# Mutating a nanobody against a Thermocladium PadR protein

The target was a PadR N-terminal domain-containing transcription regulator from Thermocladium, possibly a single domain of the full protein. All structures and outcomes described here were predicted by computation, not measured in experiments.

Target sequence: MESRAFKRFIDKLTKENLWIYIIRTLMEGNKTGYEIVKSIKALGISTSTVNVYMVLYKMEREGLIKSIARNNSKYYENTQMGLTAFNAALTFLGSLANKLGCDFRCGS

Starting nanobody: QVQLQESGGGLVQPGGSLRLSCAASGSTISDYDVGWYRQPPGKQREWVATINTNGITYYADSVKGRFAISRDNAKNTVYLQMNDLKPEDTAVYYCNAATEEGESWGQGTQVTVSS

Structure prediction before any mutation:
């Protein structure tokens, strides 16, 4: 049984913060926007093609990723700023989980 | 629930113009974030332009200044005005309408810019 509060929590951590997952998938190699959409959906994150592209647009303007042209296609890659933000987000999530009593100490 | 039908594609010379239409039925188009995407021959689908529920528009760099997306609520239709067309704009153009709950695609309309 899923409460509305839990659903909001999931949405805030996933589709409202796709930038984390986008940076993670780009660590596997440069990708087109459509490949990123497929990768995000493969994680089971409920989102739309429109939403992923709007996030990519914002991330590029913020300097978290950059695009490059290759074979008349637009590919994305991580920037150092994006990787730094990603690592800070992971540290924050771990710290937050520990404050809430989660057993992340056992999770590797 | 929303059904989308694109129209307005065709054959055009470089430098020419076309207006694509994305007619919606089954729901009110202004309730959706609507985007145009295109799939050039032998390539993956790529984003072109978006108009959100608040009427704010966004464009891919490759079309900025040449293409304009707009919405006509009375006709329940979103348009893509394409000016100064180039051979690299040749593609099947698709309309996508999305909410938090899901997304719908049209069937696509062919745009061919002769070189």
């Amino acid at each position: 049984m899923e409460s509305r509060a839990f659903k909001r929590f999931i949405d805030k951590l996933t589709k409202e913060n796709l930038w984390i997952y986008i940076i993670r998938t780009l660590m596997e190699g440069n990708k087109t926007g459509y490949e990123i959409v497929k990768s995000i959906k493969a994680l089971g994150i409920s989102t739309s093609t429109v939403n992923v592209y709007m996030v990519l647009y914002k991330m590029e303007r913020e300097g978290l990723i950059k695009s490059i042209a290759r074979n008349n296609s637009k590919y994305y890659e991580n920037t150092q700023m994006g990787l730094t933000a990603f690592n800070a987000a992971l540290t924050f999530l771990g710290s937050l989980a520990n404050k809430l009593g989660c057993d992340f100490r056992c999770g590797s | 629930q929303v059904q989308l039908q694109e129209s307005g594609g065709g054959l055009v010379q470089p430098g020419g113009s076309l207006r694509l239409s994305c007619a919606a039925s089954g729901s009110t188009i202004s309730d959706y974030d609507v985007g145009w995407y295109r799939q050039p021959p032998g390539k993956q689908r790529e984003w072109v332009a978006t108009i959100n529920t608040n009427g704010i528009t966004y464009y891919a760099d490759s079309v900025k200044g040449r293409f304009a997306i707009s919405r006509d609520n009375a006709k329940n239709t979103v348009y893509l005005q394409m000016n100064d067309l180039k051979p690299e704009d040749t593609a099947v153009y698709y309309c996508n309408a999305a909410t938090e709950e899901g997304e719908s695609w049209g069937q696509g309309t062919q745009v061919t810019v002769s070189s």

Residues are numbered sequentially along each chain, not by an antibody scheme.

The starting nanobody used much of its framework to meet a largely helical face of the target. Its Tyr37, Trp47 and Trp105, with Thr50 and Tyr58 of CDR2, covered the target's Thr49, Val50, Tyr53, Met54 and Tyr57. Its Lys43, Gln44 and Arg45 reached the target around Tyr34, Glu35 and Asn72. From CDR3, Ala98 rested on the target's Val50, and Glu103 formed a salt bridge with the target's Lys41.

## p.Asp33Tyr/p.Tyr59Ser

Consider p.Asp33Tyr/p.Tyr59Ser. Asp33 in CDR1 had grazed the target's Val50, and Tyr59 in CDR2 its Tyr57. Predicted binding became far worse, and the nanobody could not be placed reliably. Such faint contacts explained little, and either mutation could have been responsible.

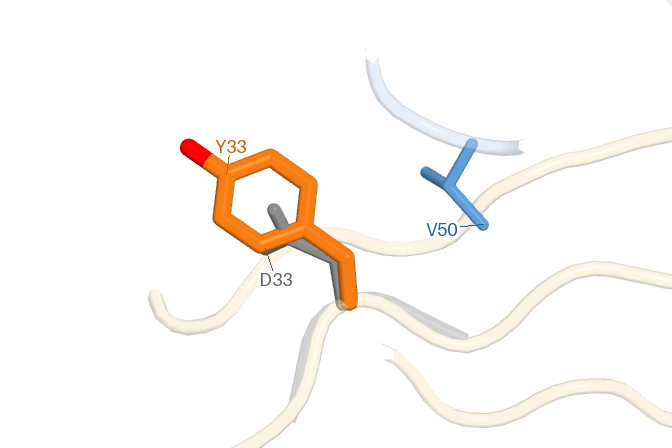
Overlaid on the earlier pose, p.Asp33Tyr is shown near target Val50, with the old side chain gray, the new one orange and the target blue. Only one of the repeated predictions is pictured each time, with dashes for its possible hydrogen bonds; a bond that most other predictions lack is treated as absent in the text.

## p.Asp33Asn

The mutation p.Asp33Asn removed the charge beside the target's Val50 while keeping a similar shape. When it was introduced into the starting design, modelled binding declined sharply and no dependable pose emerged. The light original contact offered no explanation.

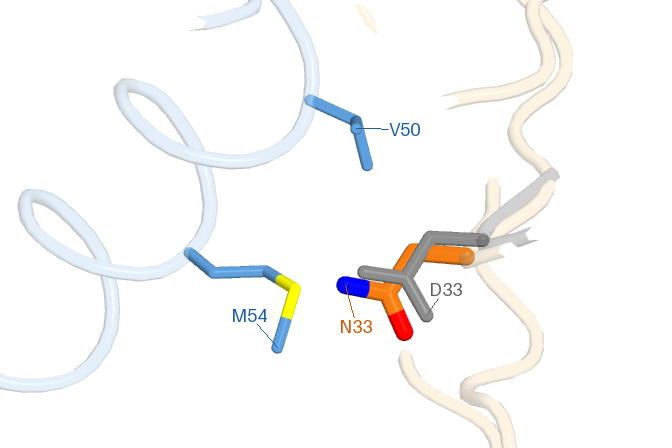
The p.Asp33Asn mutation is shown with target Val50 and Met54.

## p.Asn96Met/p.Glu100Gln

In CDR3, Asn96 brushed the target's Val50 and Glu100 its Lys15. Were p.Asn96Met/p.Glu100Gln adopted, the target would be held far more weakly, according to the prediction. The pose was uncertain. Losing a negative charge near the lysine might have mattered, as might the longer, nonpolar methionine.

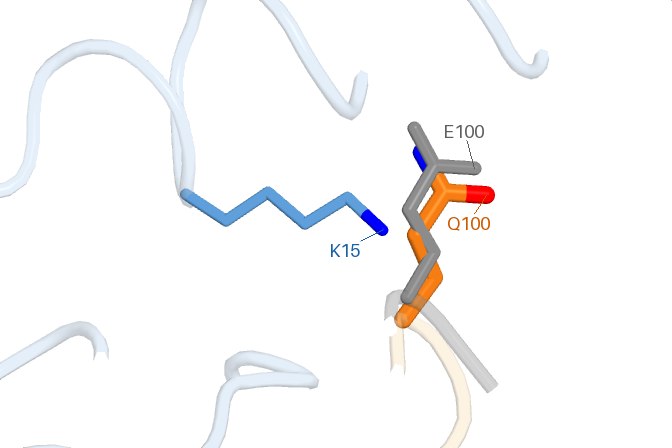
Overlaid on the earlier pose, p.Glu100Gln is shown near target Lys15.

## p.Asp33Leu/p.Tyr58Asn

Consider next p.Asp33Leu/p.Tyr58Asn. Asp33 only skimmed the target's Val50, whereas Tyr58 lay against its Met54 and Tyr57. Computed binding was much poorer, with no settled placement. Asparagine probably could not replace the ring's broad contact, although the leucine may also have contributed.

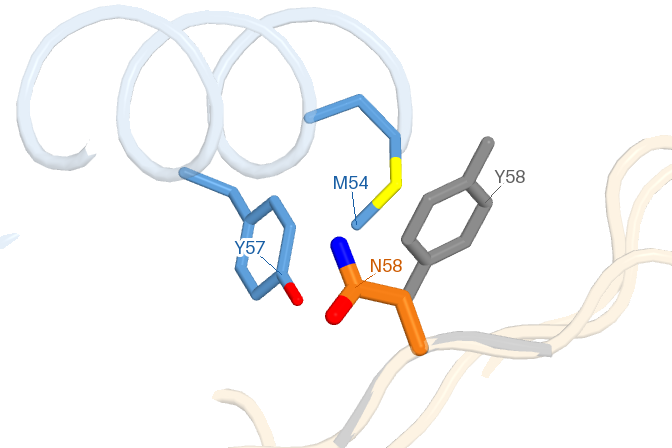
Overlaid on the earlier pose, p.Tyr58Asn is shown with target Met54 and Tyr57.

## p.Glu100Arg/p.Glu103Ser

This variant removed two CDR3 acids. Glu100 lay near the target's Lys15, while Glu103 paired with its Lys41, leaned on Ser48 and hydrogen-bonded to Thr49. When both mutations were introduced, predicted binding fell steeply and the pose became unreliable. Serine could not form the salt bridge, and arginine may have been repelled by Lys15.

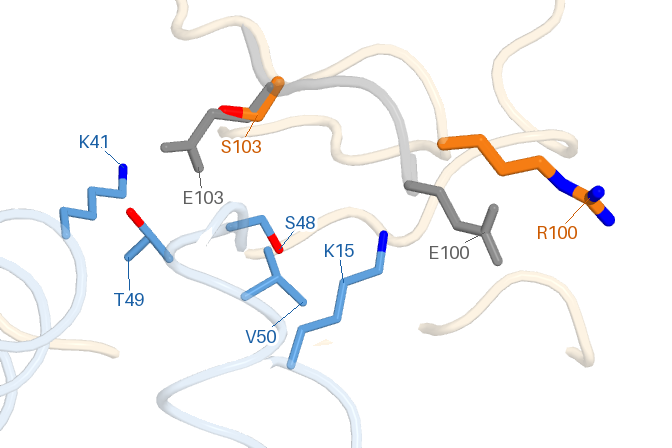
Overlaid on the earlier pose, p.Glu100Arg/p.Glu103Ser is shown with target Lys15, Lys41, Ser48 and Thr49.

## p.Tyr59Leu/p.Glu103Leu

Leucines replaced Tyr59, which grazed the target's Tyr57, and Glu103, the partner of its Lys41 and Thr49. With this pair adopted, the expected hold was far weaker, and no trustworthy pose was found. A leucine side chain offers neither charge nor hydrogen bonds, making position 103 the likelier culprit.

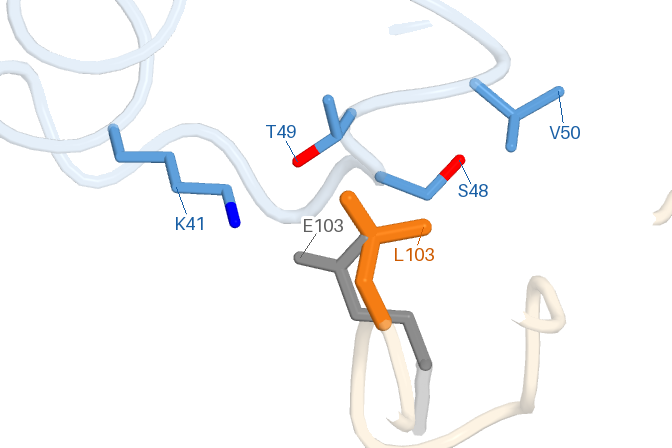
Overlaid on the earlier pose, p.Glu103Leu is shown with target Lys41, Ser48 and Thr49.

## p.Asp33Trp/p.Tyr59Ala

Consider p.Asp33Trp/p.Tyr59Ala, which altered the light contacts with the target's Val50 and Tyr57, respectively. It worsened predicted binding. The nanobody took a different pose, with Trp33 spread across the target's Val50, Tyr53, Met54 and Tyr57, and Ala59 making no lasting contact. The large ring found a hydrophobic surface, but perhaps at the cost of the original fit.

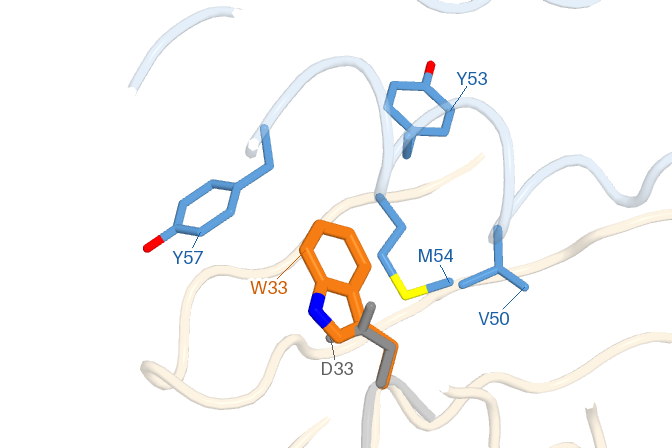
With the old binder overlaid on the new pose, p.Asp33Trp is shown with target Val50, Tyr53, Met54 and Tyr57.

## p.Glu101Leu/p.Glu103Ser

Glu101 in CDR3 had no stable target contact, while Glu103 engaged the target's Lys41, Ser48 and Thr49. When p.Glu101Leu/p.Glu103Ser was introduced, modelled binding dropped heavily, leaving the placement unclear. Every variant lacking Glu103 had fared this way, suggesting that it was an anchor, though it was never mutated alone.

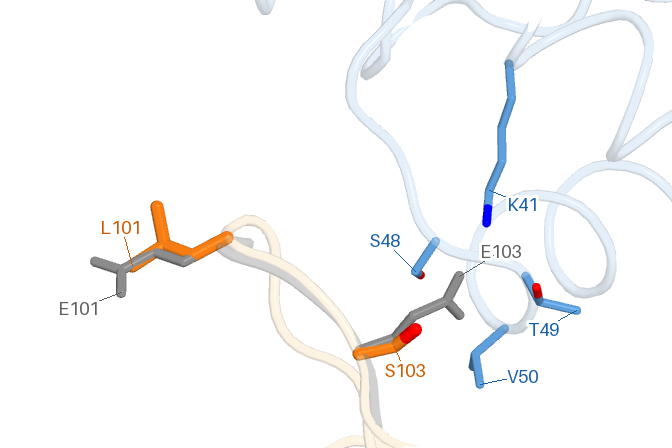
Overlaid on the earlier pose, p.Glu101Leu/p.Glu103Ser is shown with target Lys41, Ser48 and Thr49.

## p.Ala98Gly

This mutation removed the CDR3 methyl group that rested on the target's Val50. With it adopted, the target was predicted to be held more tightly, and the variant became the best design so far.

Gly98 merely brushed the target's Ser48, but the binder's Asp33 and Asn96 now settled against Val50, while Trp47 lost contact with the target's Met54. The extra room or backbone flexibility probably let neighbouring residues close around the valine.

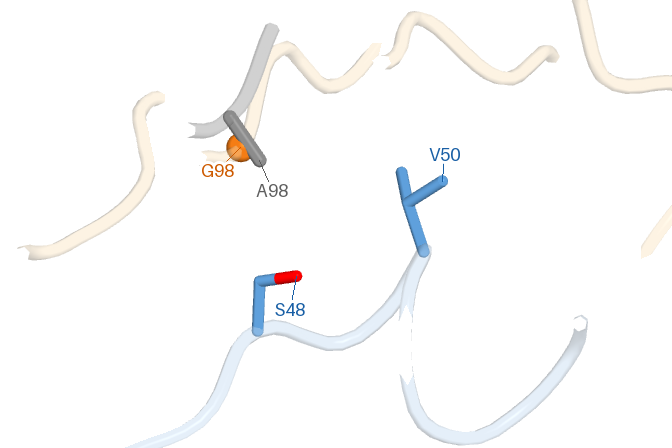
The p.Ala98Gly mutation is shown with target Ser48 and Val50.

## p.Asp33Asn/p.Asn52Asp

Consider p.Asp33Asn/p.Asn52Asp on the Gly98 background. Asp33 now lay against the target's Val50, and Asn52 in CDR2 had no persistent contact. The pair improved computed binding and was carried forward.

Asn33 contacted the target's Val50 and Met54, Asp52 also met Met54, and Asn96 gained a hydrogen bond to the Val50 backbone. The binder's Tyr37 stopped packing against Val50, and Gln44 against the target's Glu35. Since p.Asp33Asn alone had fared very poorly in the starting design, its effect apparently depended on Gly98, Asp52 or both. Moving the negative charge away from the valine may have suited this arrangement.

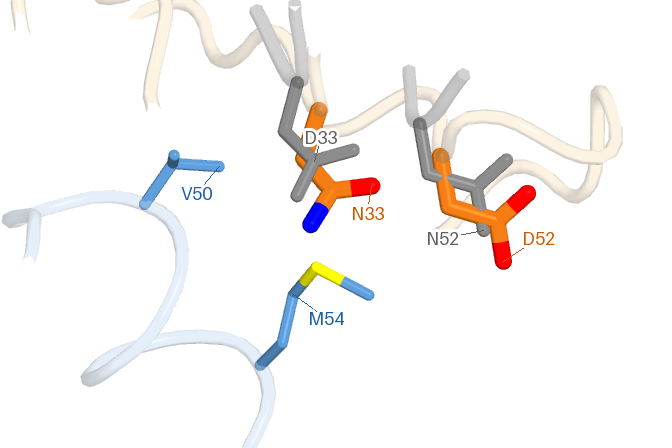
The p.Asp33Asn/p.Asn52Asp pair is shown with target Val50 and Met54.

## p.Asp52Tyr/p.Glu100Gln

Asp52 rested on the target's Met54, and the backbone of Glu100 now hydrogen-bonded to its Lys15. When p.Asp52Tyr/p.Glu100Gln was introduced into the best design so far, predicted binding declined drastically, without a reliable pose. Glutamine could in principle keep a backbone bond, so the lost charges or the tyrosine's bulk were more plausible causes.

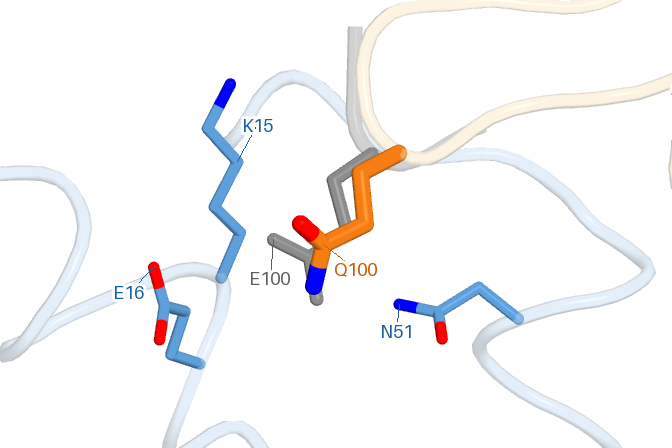
The p.Glu100Gln mutation is shown with target Lys15, Glu16 and Asn51.

## p.Asn96Asp/p.Gly98His

Asn96 hydrogen-bonded to the backbone of the target's Val50, and Gly98 skimmed its Ser48 and Val50. Were p.Asn96Asp/p.Gly98His adopted, the modelled hold would be much weaker. No convincing placement emerged. Histidine may have crowded a spot where glycine had outperformed even alanine, and aspartate lacks the amide's ability to donate a hydrogen bond.

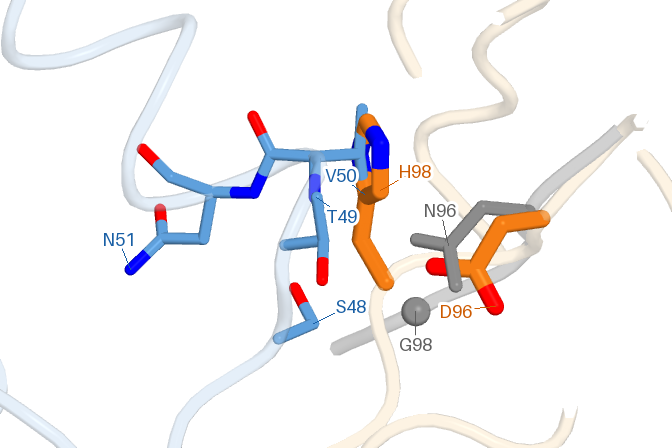
Overlaid on the earlier pose, p.Asn96Asp/p.Gly98His is shown with target Ser48, Thr49, Val50 and Asn51.

## p.Thr50Ser/p.Asn96Phe

Consider p.Thr50Ser/p.Asn96Phe. The binder's Thr50 lay against the target's Val50 and Met54, and Asn96 bonded to that valine's backbone. Predicted binding was far poorer and the pose undetermined. Serine gave up a methyl group and phenylalanine replaced a small polar group with a ring, either of which could have spoiled the fit.

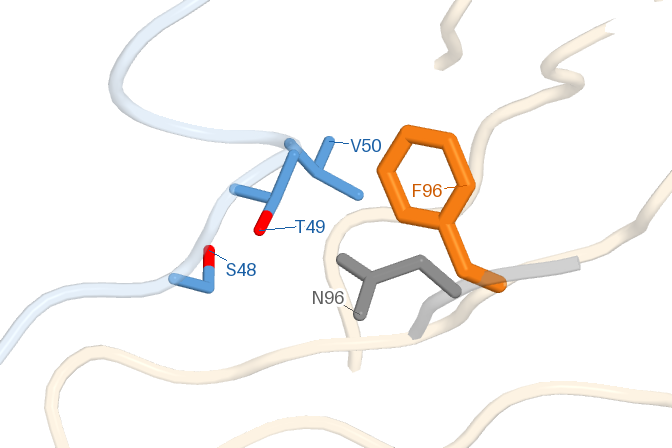
The p.Asn96Phe mutation is shown with target Ser48, Thr49 and Val50.

## p.Gly35Gln/p.Asp52Gly

Gly35 in CDR1 just reached the target's Val50, while Asp52 contacted its Met54. When p.Gly35Gln/p.Asp52Gly was introduced, computed binding deteriorated greatly and the nanobody had no clear position. Glutamine may have lacked room near the valine, and glycine left no side chain to meet the methionine.

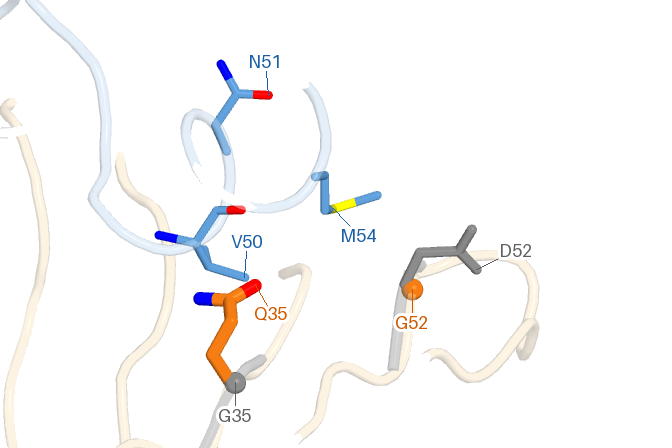
Overlaid on the earlier pose, p.Gly35Gln/p.Asp52Gly is shown with target Val50, Asn51 and Met54.

## p.Glu100Asp/p.Glu101Tyr

These CDR3 glutamates hydrogen-bonded through their backbones, Glu100 to the target's Lys15 and Glu101 to its Ser46. With p.Glu100Asp/p.Glu101Tyr adopted, the predicted hold tightened, and this became the best design so far.

Both backbone bonds survived. Asp100 and the backbone of the binder's Thr99 gained hydrogen bonds to the target's Asn51, and Tyr101 lay against Lys15. The shorter acid probably suited Asn51 while preserving the charge, and an aromatic ring can rest well along a lysine's hydrocarbon chain. Their separate contributions remained unknown.

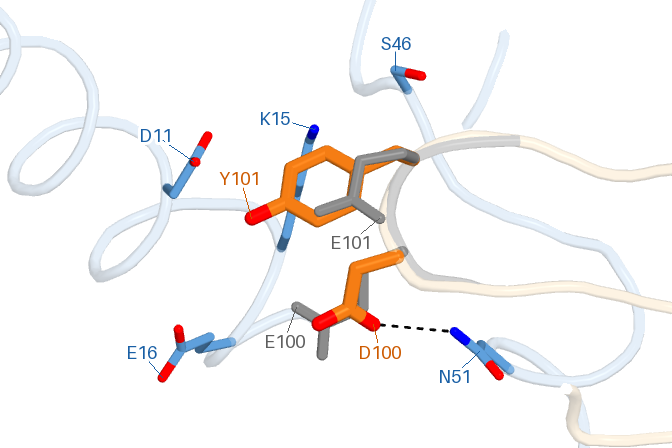
The p.Glu100Asp/p.Glu101Tyr pair is shown with target Lys15, Ser46 and Asn51.

## p.Val34Tyr

Consider p.Val34Tyr, at a CDR1 position that only grazed the target's Val50. It worsened modelled binding. The new tyrosine made no closer contact, while the binder's Tyr58 lost its contact with the target's Met54, and Thr99 its backbone bonds to the target's Ser48 and Asn51. Position 34 usually points into a nanobody's core, so the added bulk may have displaced nearby loops.

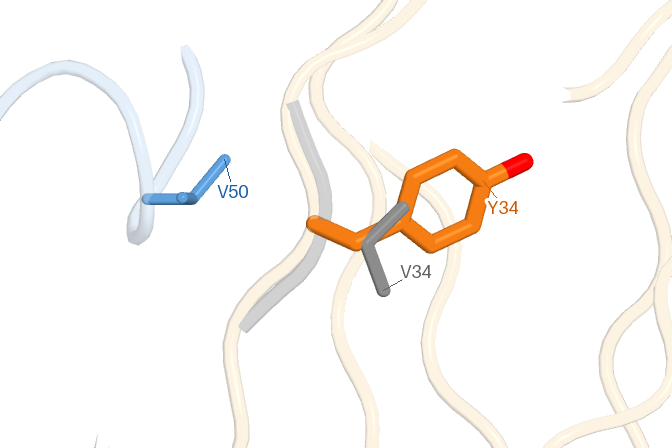
The p.Val34Tyr mutation is shown near target Val50.

## p.Thr28Ala

Thr28 in CDR1 made no sustained contact with the target. When p.Thr28Ala was introduced, predicted binding held roughly steady, and the mutation was not kept. Alanine made no lasting contact either, consistent with a position outside the interface.

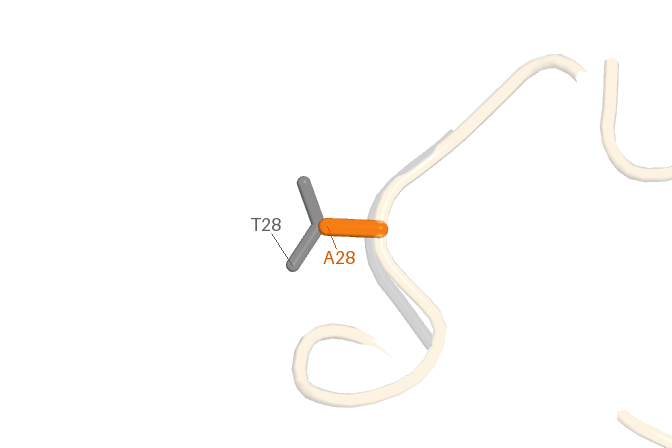
The p.Thr28Ala mutation is shown, with no target residue close enough to draw.

## p.Asn33Ile/p.Asn96Trp

Asn33 lay against the target's Val50 and Met54 and by now hydrogen-bonded to its Asn51, while Asn96 bonded to the Val50 backbone. Were p.Asn33Ile/p.Asn96Trp adopted, the expected hold would be far weaker. No reliable pose was found. The hydrophobic replacements probably sacrificed both hydrogen bonds, and tryptophan may also have been too large.

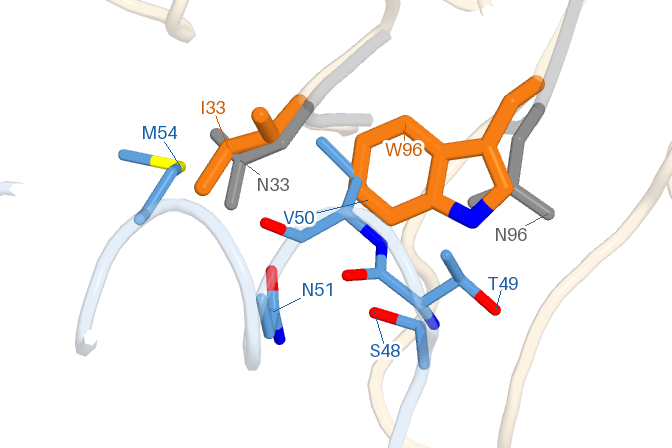
Overlaid on the earlier pose, p.Asn33Ile/p.Asn96Trp is shown with target Val50, Asn51 and Met54.

## The final design

The best design overall carried p.Asp33Asn/p.Asn52Asp/p.Ala98Gly/p.Glu100Asp/p.Glu101Tyr. It was predicted to bind far better than the starting nanobody, although confidence in its modelled interface was only moderate.

Final nanobody: QVQLQESGGGLVQPGGSLRLSCAASGSTISDYNVGWYRQPPGKQREWVATIDTNGITYYADSVKGRFAISRDNAKNTVYLQMNDLKPEDTAVYYCNAGTDYGESWGQGTQVTVSS

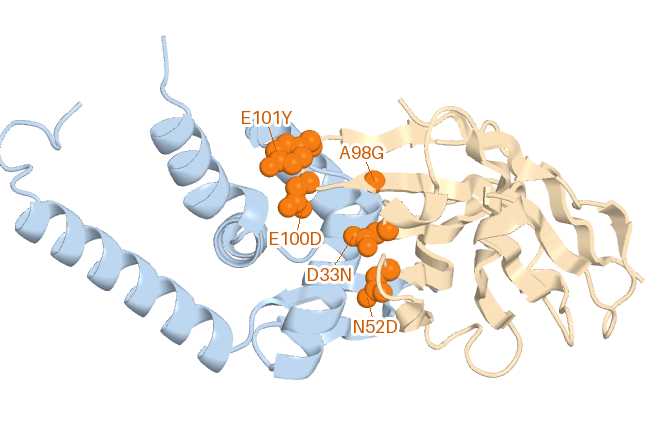
The final complex is shown with the target pale blue, the binder pale orange and the side chains that differ from the start as orange spheres.

## What this target wants from a binder

The predictions favored a close fit of small residues around the target's Val50 and Met54: Gly98, Gly35, Thr50, Asn96, and Asn33 together with Asp52. Aromatic side chains covered the surrounding surface, with the binder's Tyr37, Trp47, Tyr58 and Trp105 against the target's Thr49, Tyr53, Met54 and Tyr57. Framework residues 43 to 45 contacted the target's Thr32, Tyr34, Glu35 and Asn72. Of these aromatic and framework contacts, only Tyr58 was tested.

In CDR3, the predictions favored Glu103 facing the target's Lys41 and Thr49, and Asp100 with Tyr101 beside its Lys15 and Asn51.

They argued against bulky replacements at binder positions 33, 34, 35, 96 and 98, and against losing Asn96, Tyr58 or the acids at 52, 100 and 103. Most of those warnings came from paired mutations, so they apply less certainly to any single position.